# A minibinder on the helical face of an Hpt domain

The binder covered a mostly helical surface of an Hpt domain-containing protein from unclassified Lachnospiraceae, where aromatic and aliphatic side chains lay among charged ones. A structure prediction model supplied every structure and outcome here, so they are informed guesses rather than measurements.

Target sequence: MDLQTKMRLERLGMDVPSTLARFLDNEKMLIKFLKKFEADDNMVKLTAAIKGGDVKTAFEAAHVLKGISANLSLGNLNTLISEQTELLRKEHLTQAGKMLPEVQEAYDEAKQIISILKV

Starting binder, 64 residues: LSLARFSKAISKQGFSEETLEKGFEFFWMYMQNPDDVDSIEEEAETDDEREQVKILARLVKEYS

Backbone model:
């Protein structure tokens, strides 16, 4: 992996060596699964569910994003979505809604960085 | 993390690179819908792919 790609992923809070090891040191496979995250619709589902007052659907979407961000080592997003997931587990919808701007910003930054990665 | 355990288990199976990649694909799908394993298996195009998915699903559950 070149230095530029490593630095881009580190801006997302990724520990690049440990994340590569999870993908059997296969950079192409890691980038492929990052591109799958870019196409994931759980952030759209989460936002719509919170705005619609559907705490169960919001929790389910947040829980998936938490798992995805943890396994892809998207540390900045994972920290925020983990906190939001716990608020939703406790049915604290208003508090979870107040986190949406921060969660969306971390998600958008991840998508932006991932979009410029070359396979 | 569950992906790290899955990766370690699948790497020991002697699978081809193509089969390993399919295994990570299945893990990705399972993360999104852990209760819909039969739906994921229905997306397999051949009987051979379906048998591989069954083995990989067992590994995901065993090591997650």
């Amino acid at each position: 992996m070149d230095l530029q790609t490593k630095m881009r992923l580190e801006r997302l809070g990724m520990d690049v060596p440990s994340t590569l090891a999870r993908f059997l040191d296969n950079e192409k496979m890691l980038i492929k699964f990052l591109k799958k995250f870019e196409a994931d619709d759980n952030m759209v589902k989460l936002t719509a569910a919170i705005k619609g007052g559907d705490v169960k659907t919001a929790f389910e979407a947040a829980h998936v994003l938490k798992g995805i961000s943890a396994n892809l080592s998207l540390g900045n997003l994972n920290t925020l979505i983990s906190e939001q997931t716990e608020l939703l587990r406790k049915e604290h919808l208003t508090q979870a809604g107040k986190m949406l701007p921060e969660v969306q910003e971390a998600y958008d930054e991840a998508k932006q960085i991932i979009s410029i990665l070359k396979v | 993390l569950s992906l790290a355990r899955f990766s370690k288990a699948i790497s020991k199976q002697g699978f081809s690179e193509e089969t390993l990649e399919k295994g990570f694909e299945f893990f990705w799908m399972y993360m999104q819908n852990p209760d819909d394993v039969d739906s994921i298996e229905e997306e397999a195009e051949t009987d051979d792919e379906r048998e591989q998915v069954k083995i990989l699903a067992r590994l995901v559950k065993e090591y997650s």

## The second helix and the target's aromatic patch

The first variant had tyrosine in place of Trp28, a binder residue that lay against target Phe33, Lys36, Phe37, Ile68 and Leu72. The edit seemed, in the model, to hurt binding. No reliable pose emerged, and perhaps a single ring could not cover so broad a patch.

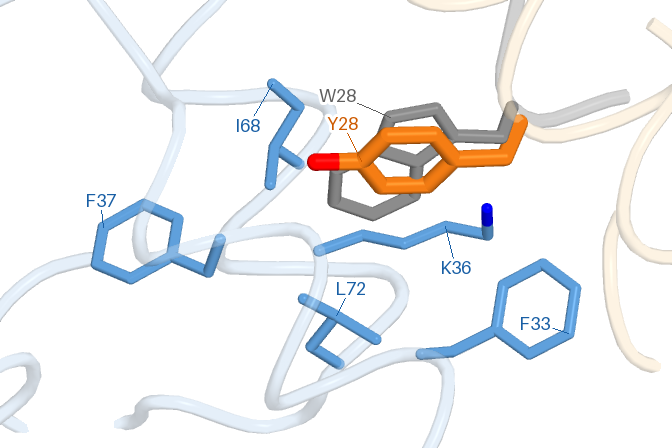
Tyrosine (orange) in place of binder Trp28 (gray), with target Phe33, Lys36, Phe37, Ile68 and Leu72 (blue). These views use one predicted model apiece and draw its polar contacts as dashes; only those that persist from model to model count as bonds in the text.

Aspartate was tried in place of Glu25, which touched target Phe33 and formed a salt bridge with Lys36. The binder was predicted to hold about as tightly. Aspartate left Phe33 but paired with target Lys32 and Lys36, possibly an even trade. The starting design was retained.

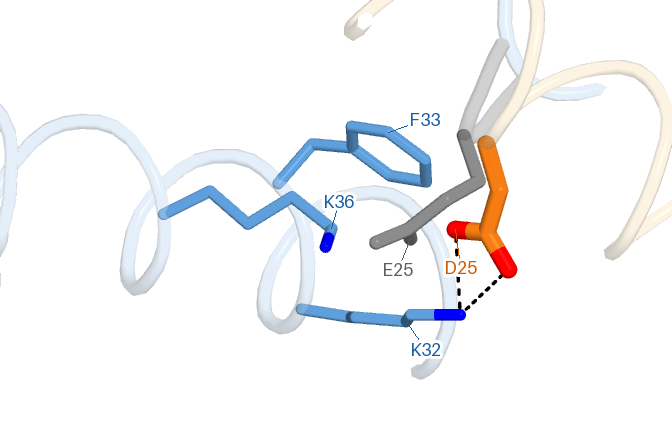
Aspartate in place of binder Glu25, with target Lys32, Phe33 and Lys36.

Leucine went in place of Phe24, whose ring met target Arg22, Phe23, Leu24, Met29 and Phe33. The computed verdict was unfavorable. Leucine reached only Phe23, Met29 and Phe33, suggesting it underfilled the site.

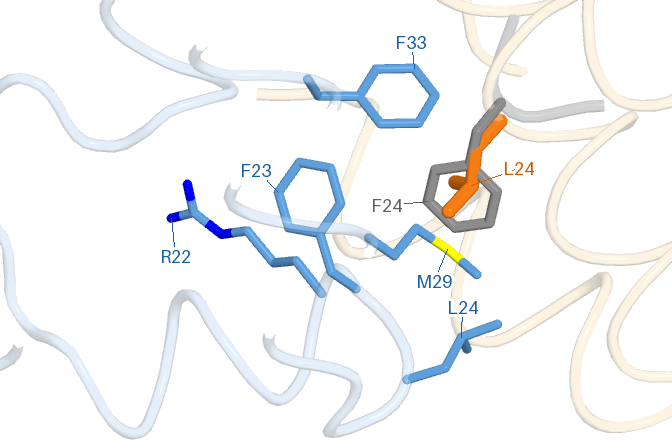
Leucine in place of binder Phe24, with target Arg22, Phe23, Leu24, Met29 and Phe33.

## The end of the second helix

Phenylalanine was put in place of Gln32, which hydrogen-bonded to target Asp40. Predicted binding was enhanced. The ring settled against target His63, Val64 and Gly67, while binder Met31 lost touch with target Asn71. Covering nonpolar surface was probably worth more than an exposed hydrogen bond. This became the best design so far, and the base for further edits.

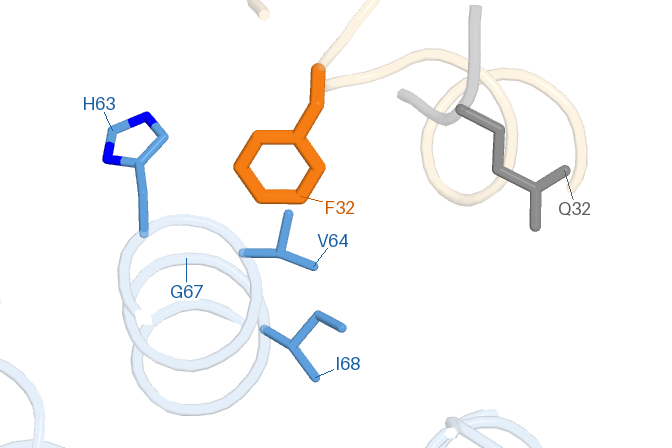
Phenylalanine in place of binder Gln32, with target His63, Val64, Gly67 and Ile68, the old binder superimposed on the new pose.

Glutamate in place of Phe32 removed that ring from target His63, Val64 and Gly67. The association was expected to weaken. The carboxylate sat near target Asp40, so repulsion likely compounded the lost packing.

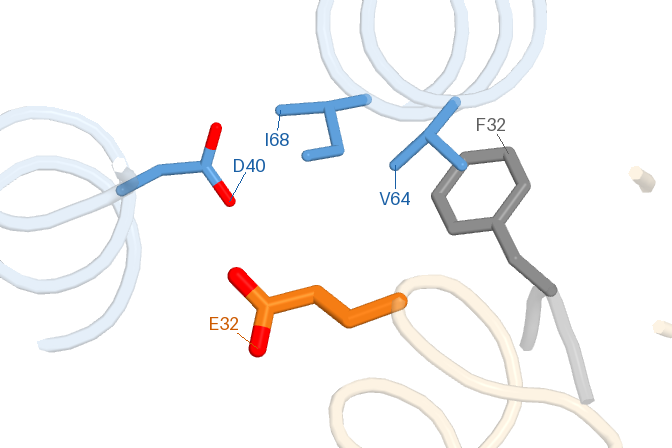
Glutamate in place of binder Phe32, with target Asp40, Val64 and Ile68, the old binder superimposed on the new pose.

## Both helices along the target's loop and lysines

In the first helix, phenylalanine went in place of Ser7, which rested on target Arg22 and hydrogen-bonded to its backbone. This seemed to hurt modelled binding severely. The complex had no dependable pose, plausibly because the ring lacked the hydroxyl and crowded the target's backbone.

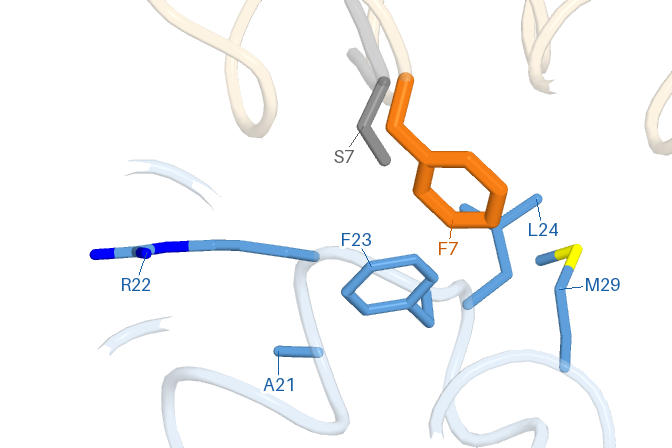
Phenylalanine in place of binder Ser7, with target Ala21 through Leu24 and Met29, the variant superimposed on the earlier pose.

Aspartate in place of Glu25 was tried again, now that the glutamate bridged both target Lys32 and Lys36 while touching Phe33. The binder was predicted to hold less tightly. Only the Lys32 bridge survived, and binder Glu17 lost a hydrogen bond to target Asn26. The shorter acid apparently could not span both lysines in this setting, so an edit's effect can depend on its background.

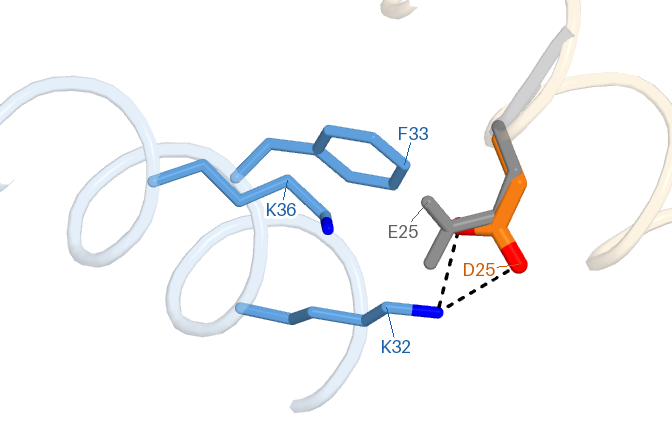
Aspartate in place of binder Glu25, with target Lys32, Phe33 and Lys36.

Alanine was put in place of Phe24, then nestled among target Phe23, Leu24, Met29 and Phe33. The computed call was strongly unfavorable. The model could not place the binder with confidence, probably because a methyl group left this hydrophobic site largely empty.

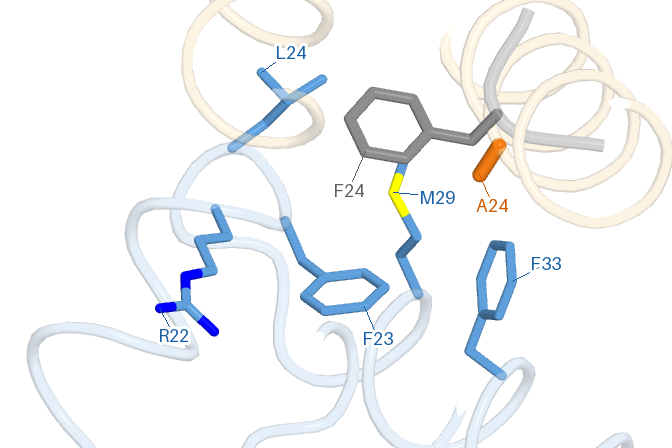
Alanine in place of binder Phe24, with target Arg22, Phe23, Leu24, Met29 and Phe33.

## Along the second helix

Proline went in place of Phe32, the ring on target His63, Val64 and Gly67. Predicted binding was greatly reduced. Proline touched only Val64, though binder Met31 gained target Ile68. Lacking a backbone amide hydrogen, proline may also have distorted the helix.

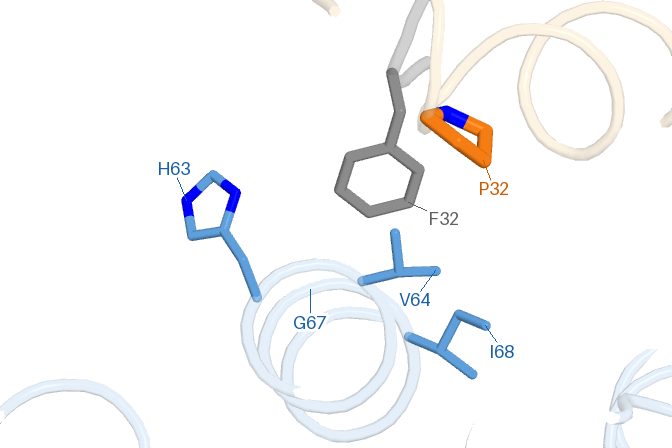
Proline in place of binder Phe32, with target His63, Val64, Gly67 and Ile68.

Leucine in place of Phe24 was revisited, with the ring now contacting target Phe23, Leu24, Met29 and Phe33. The interaction was expected to weaken. Leucine kept just Met29 and Phe33, and binder Phe32 slipped off target Gly67, again suggesting too small a side chain.

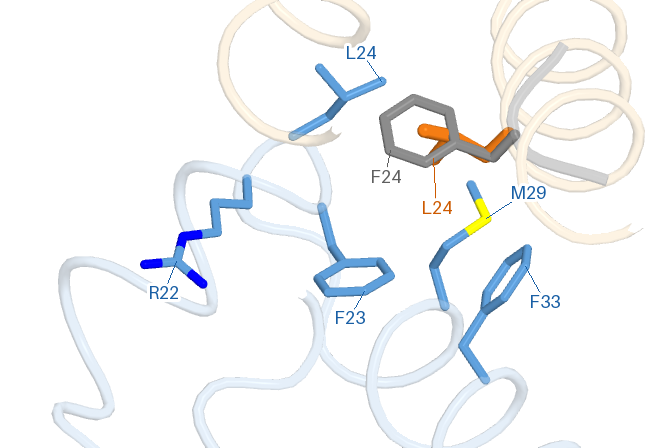
Leucine in place of binder Phe24, with target Arg22, Phe23, Leu24, Met29 and Phe33.

Isoleucine was tried in place of Met31, which only grazed target Ile68 and Asn71. The edit seemed very damaging to modelled binding. No trustworthy pose was found. Such light contacts do not explain this, although a branched side chain may fit poorly where flexible methionine did.

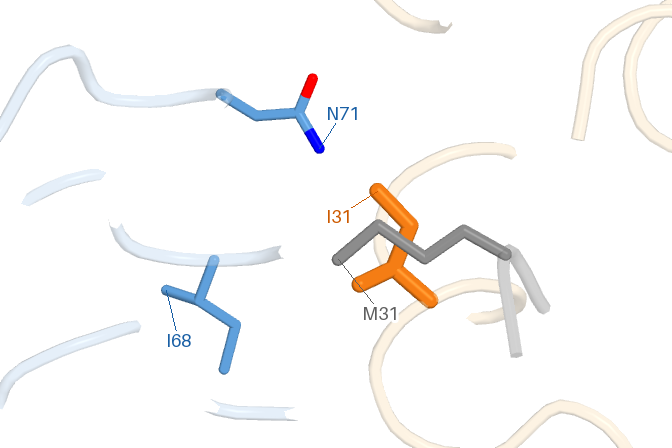
Isoleucine in place of binder Met31, with target Ile68 and Asn71.

Aspartate in place of Phe24 put an acid where the ring had met target Phe23, Leu24, Met29 and Phe33. The binder was predicted to hold far less tightly. Its placement became uncertain, presumably because burying a charge among nonpolar groups is costly.

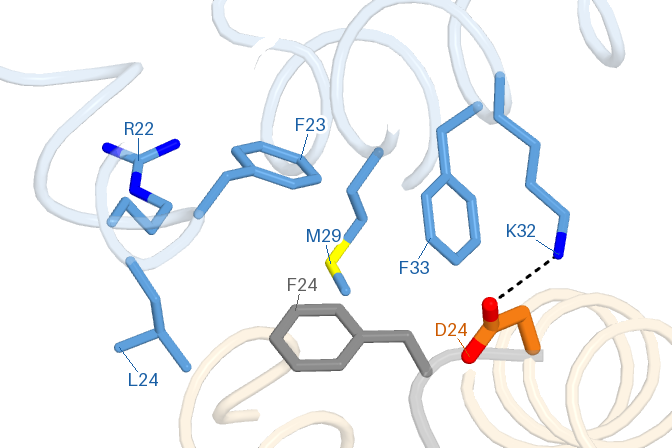
Aspartate in place of binder Phe24, with target Arg22, Phe23, Leu24, Met29, Lys32 and Phe33.

Tryptophan in place of Phe24 offered those same target residues a larger ring. The computed verdict was unfavorable. The contacts remained, but binder Glu21 switched from target Lys32 to Lys28, and binder Glu25 left target Phe33. Binder Leu3 also replaced Ser7 in packing against target Arg22. The extra bulk may have displaced its neighbors.

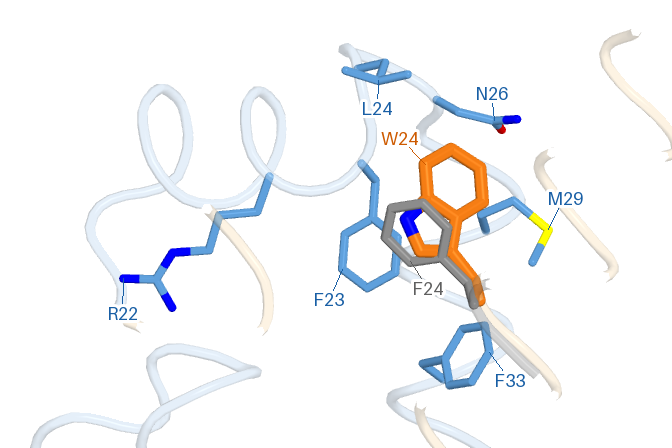
Tryptophan in place of binder Phe24, with target Arg22, Phe23, Leu24, Asn26, Met29 and Phe33.

Threonine went in place of Phe32, which lay across target His63, Val64 and Gly67. Predicted binding was enhanced. Threonine fitted against target Val64 and Ile68, while binder Leu3, Phe27 and Met31 gained target Arg22, Asn71 and Gly67, respectively. Binder Leu1, Ser7 and Trp28 gave up packing on target Ala70, Arg22 and Leu72. A compact, uncharged side chain may have let the helix seat better. This variant was carried forward as the best design so far.

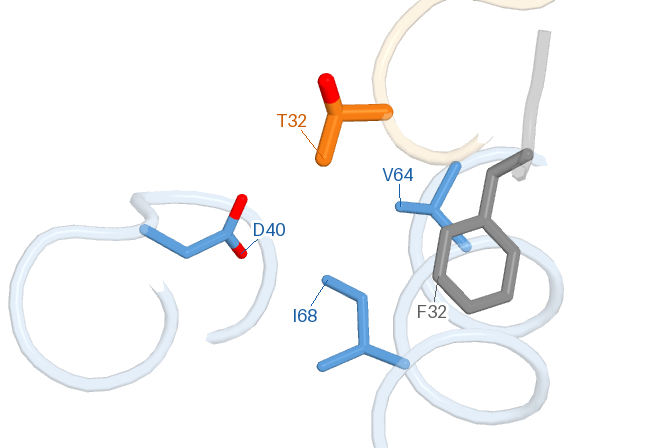
Threonine in place of binder Phe32, with target Asp40, Val64 and Ile68, the old binder superimposed on the new pose.

## The rim and the first helix

Leucine was put in place of Pro34, a loop residue with no lasting target contact. The association was expected to weaken sharply. Leucine made no lasting contact either, so the contacts offer no explanation. Proline may have shaped the loop.

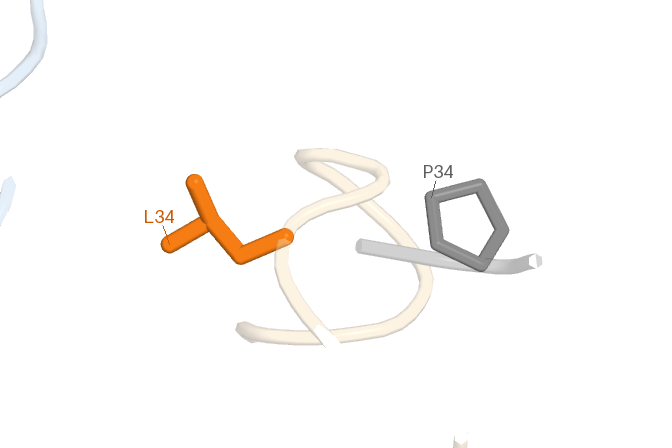
Leucine in place of binder Pro34, the old binder superimposed on the new pose.

Lysine went in place of Ser2, a loop residue that just brushed target Asn71. This seemed to hurt modelled binding badly. Lysine also only brushed Asn71, while binder Phe27 lost that residue and binder Ser7 regained packing on target Arg22. These small shifts hardly account for the result.

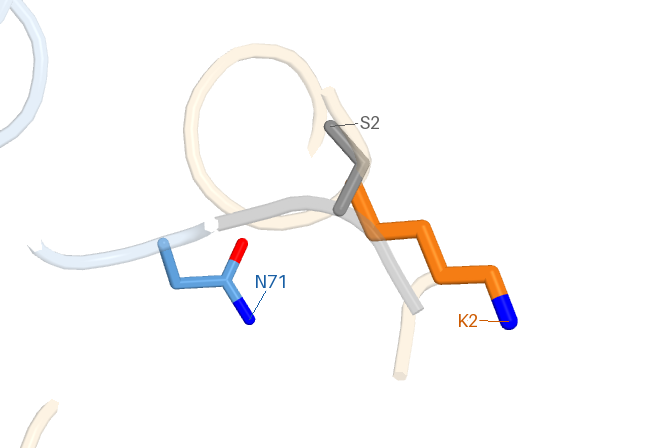
Lysine in place of binder Ser2, with target Asn71.

Lysine in place of Glu18 reversed a second-helix charge that had no steady partner on the target. The binder was predicted to hold less tightly. Lysine found no partner either, though binder Ala4 and Ser7 gained packing on target Arg22. The contacts leave this unexplained, but added positive charge may suit a lysine-rich face poorly.

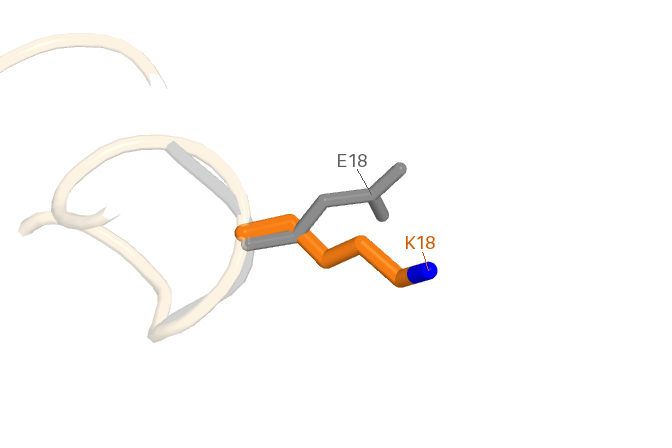
Lysine in place of binder Glu18.

Alanine in place of Ser7 removed the hydroxyl bonded to the backbone of target Arg22. The computed call was strongly unfavorable. Alanine scarcely reached target Arg22 and Leu24. Binder Phe24 and Trp28 gained target Arg22 and Leu72, but binder Leu3 lost Arg22, and binder Phe27 and Met31 lost target Asn71. Since both small and large replacements fared badly, the hydrogen bond probably helped position the binder.

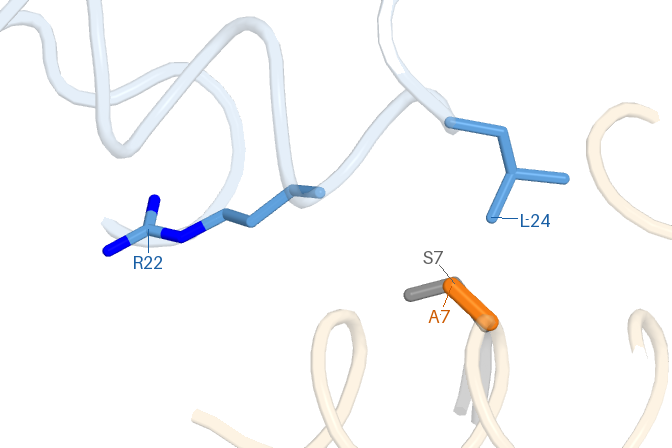
Alanine in place of binder Ser7, with target Arg22 and Leu24.

## The whole interface

The best design overall differed from the start only by threonine in place of Gln32, reached by way of phenylalanine. It was predicted to bind far better than the start, with a confidently modelled interface.

Final binder: LSLARFSKAISKQGFSEETLEKGFEFFWMYMTNPDDVDSIEEEAETDDEREQVKILARLVKEYS

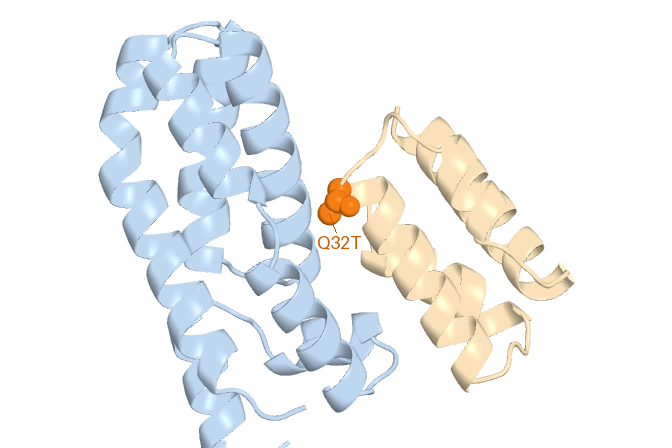
The final complex, with the target pale blue, the binder pale orange and the changed side chain as orange spheres.

The predictions favored an aromatic core: binder Phe24 against target Phe23, Leu24, Met29 and Phe33, and binder Trp28 across target Phe33, Lys36, Phe37 and Ile68. Beside it, they favored methionine at binder position 31 and compact, uncharged threonine at 32, facing target Val64 and Ile68.

Polar contacts framed this core. Binder Ser7 bonded to the backbone of target Arg22, and binder Glu25 was long enough to reach target Lys32 and Lys36. Binder Glu21 also paired with target Lys32, and binder Leu1 and Leu3 formed backbone hydrogen bonds with target Asn71, though these positions went untested.

The predictions argued against resizing either core aromatic, burying an acid at binder position 24, losing the Ser7 hydroxyl, and placing isoleucine at 31 or glutamate or proline at 32. They also favored keeping binder Ser2, Glu18 and Pro34, despite their scant contact with the target.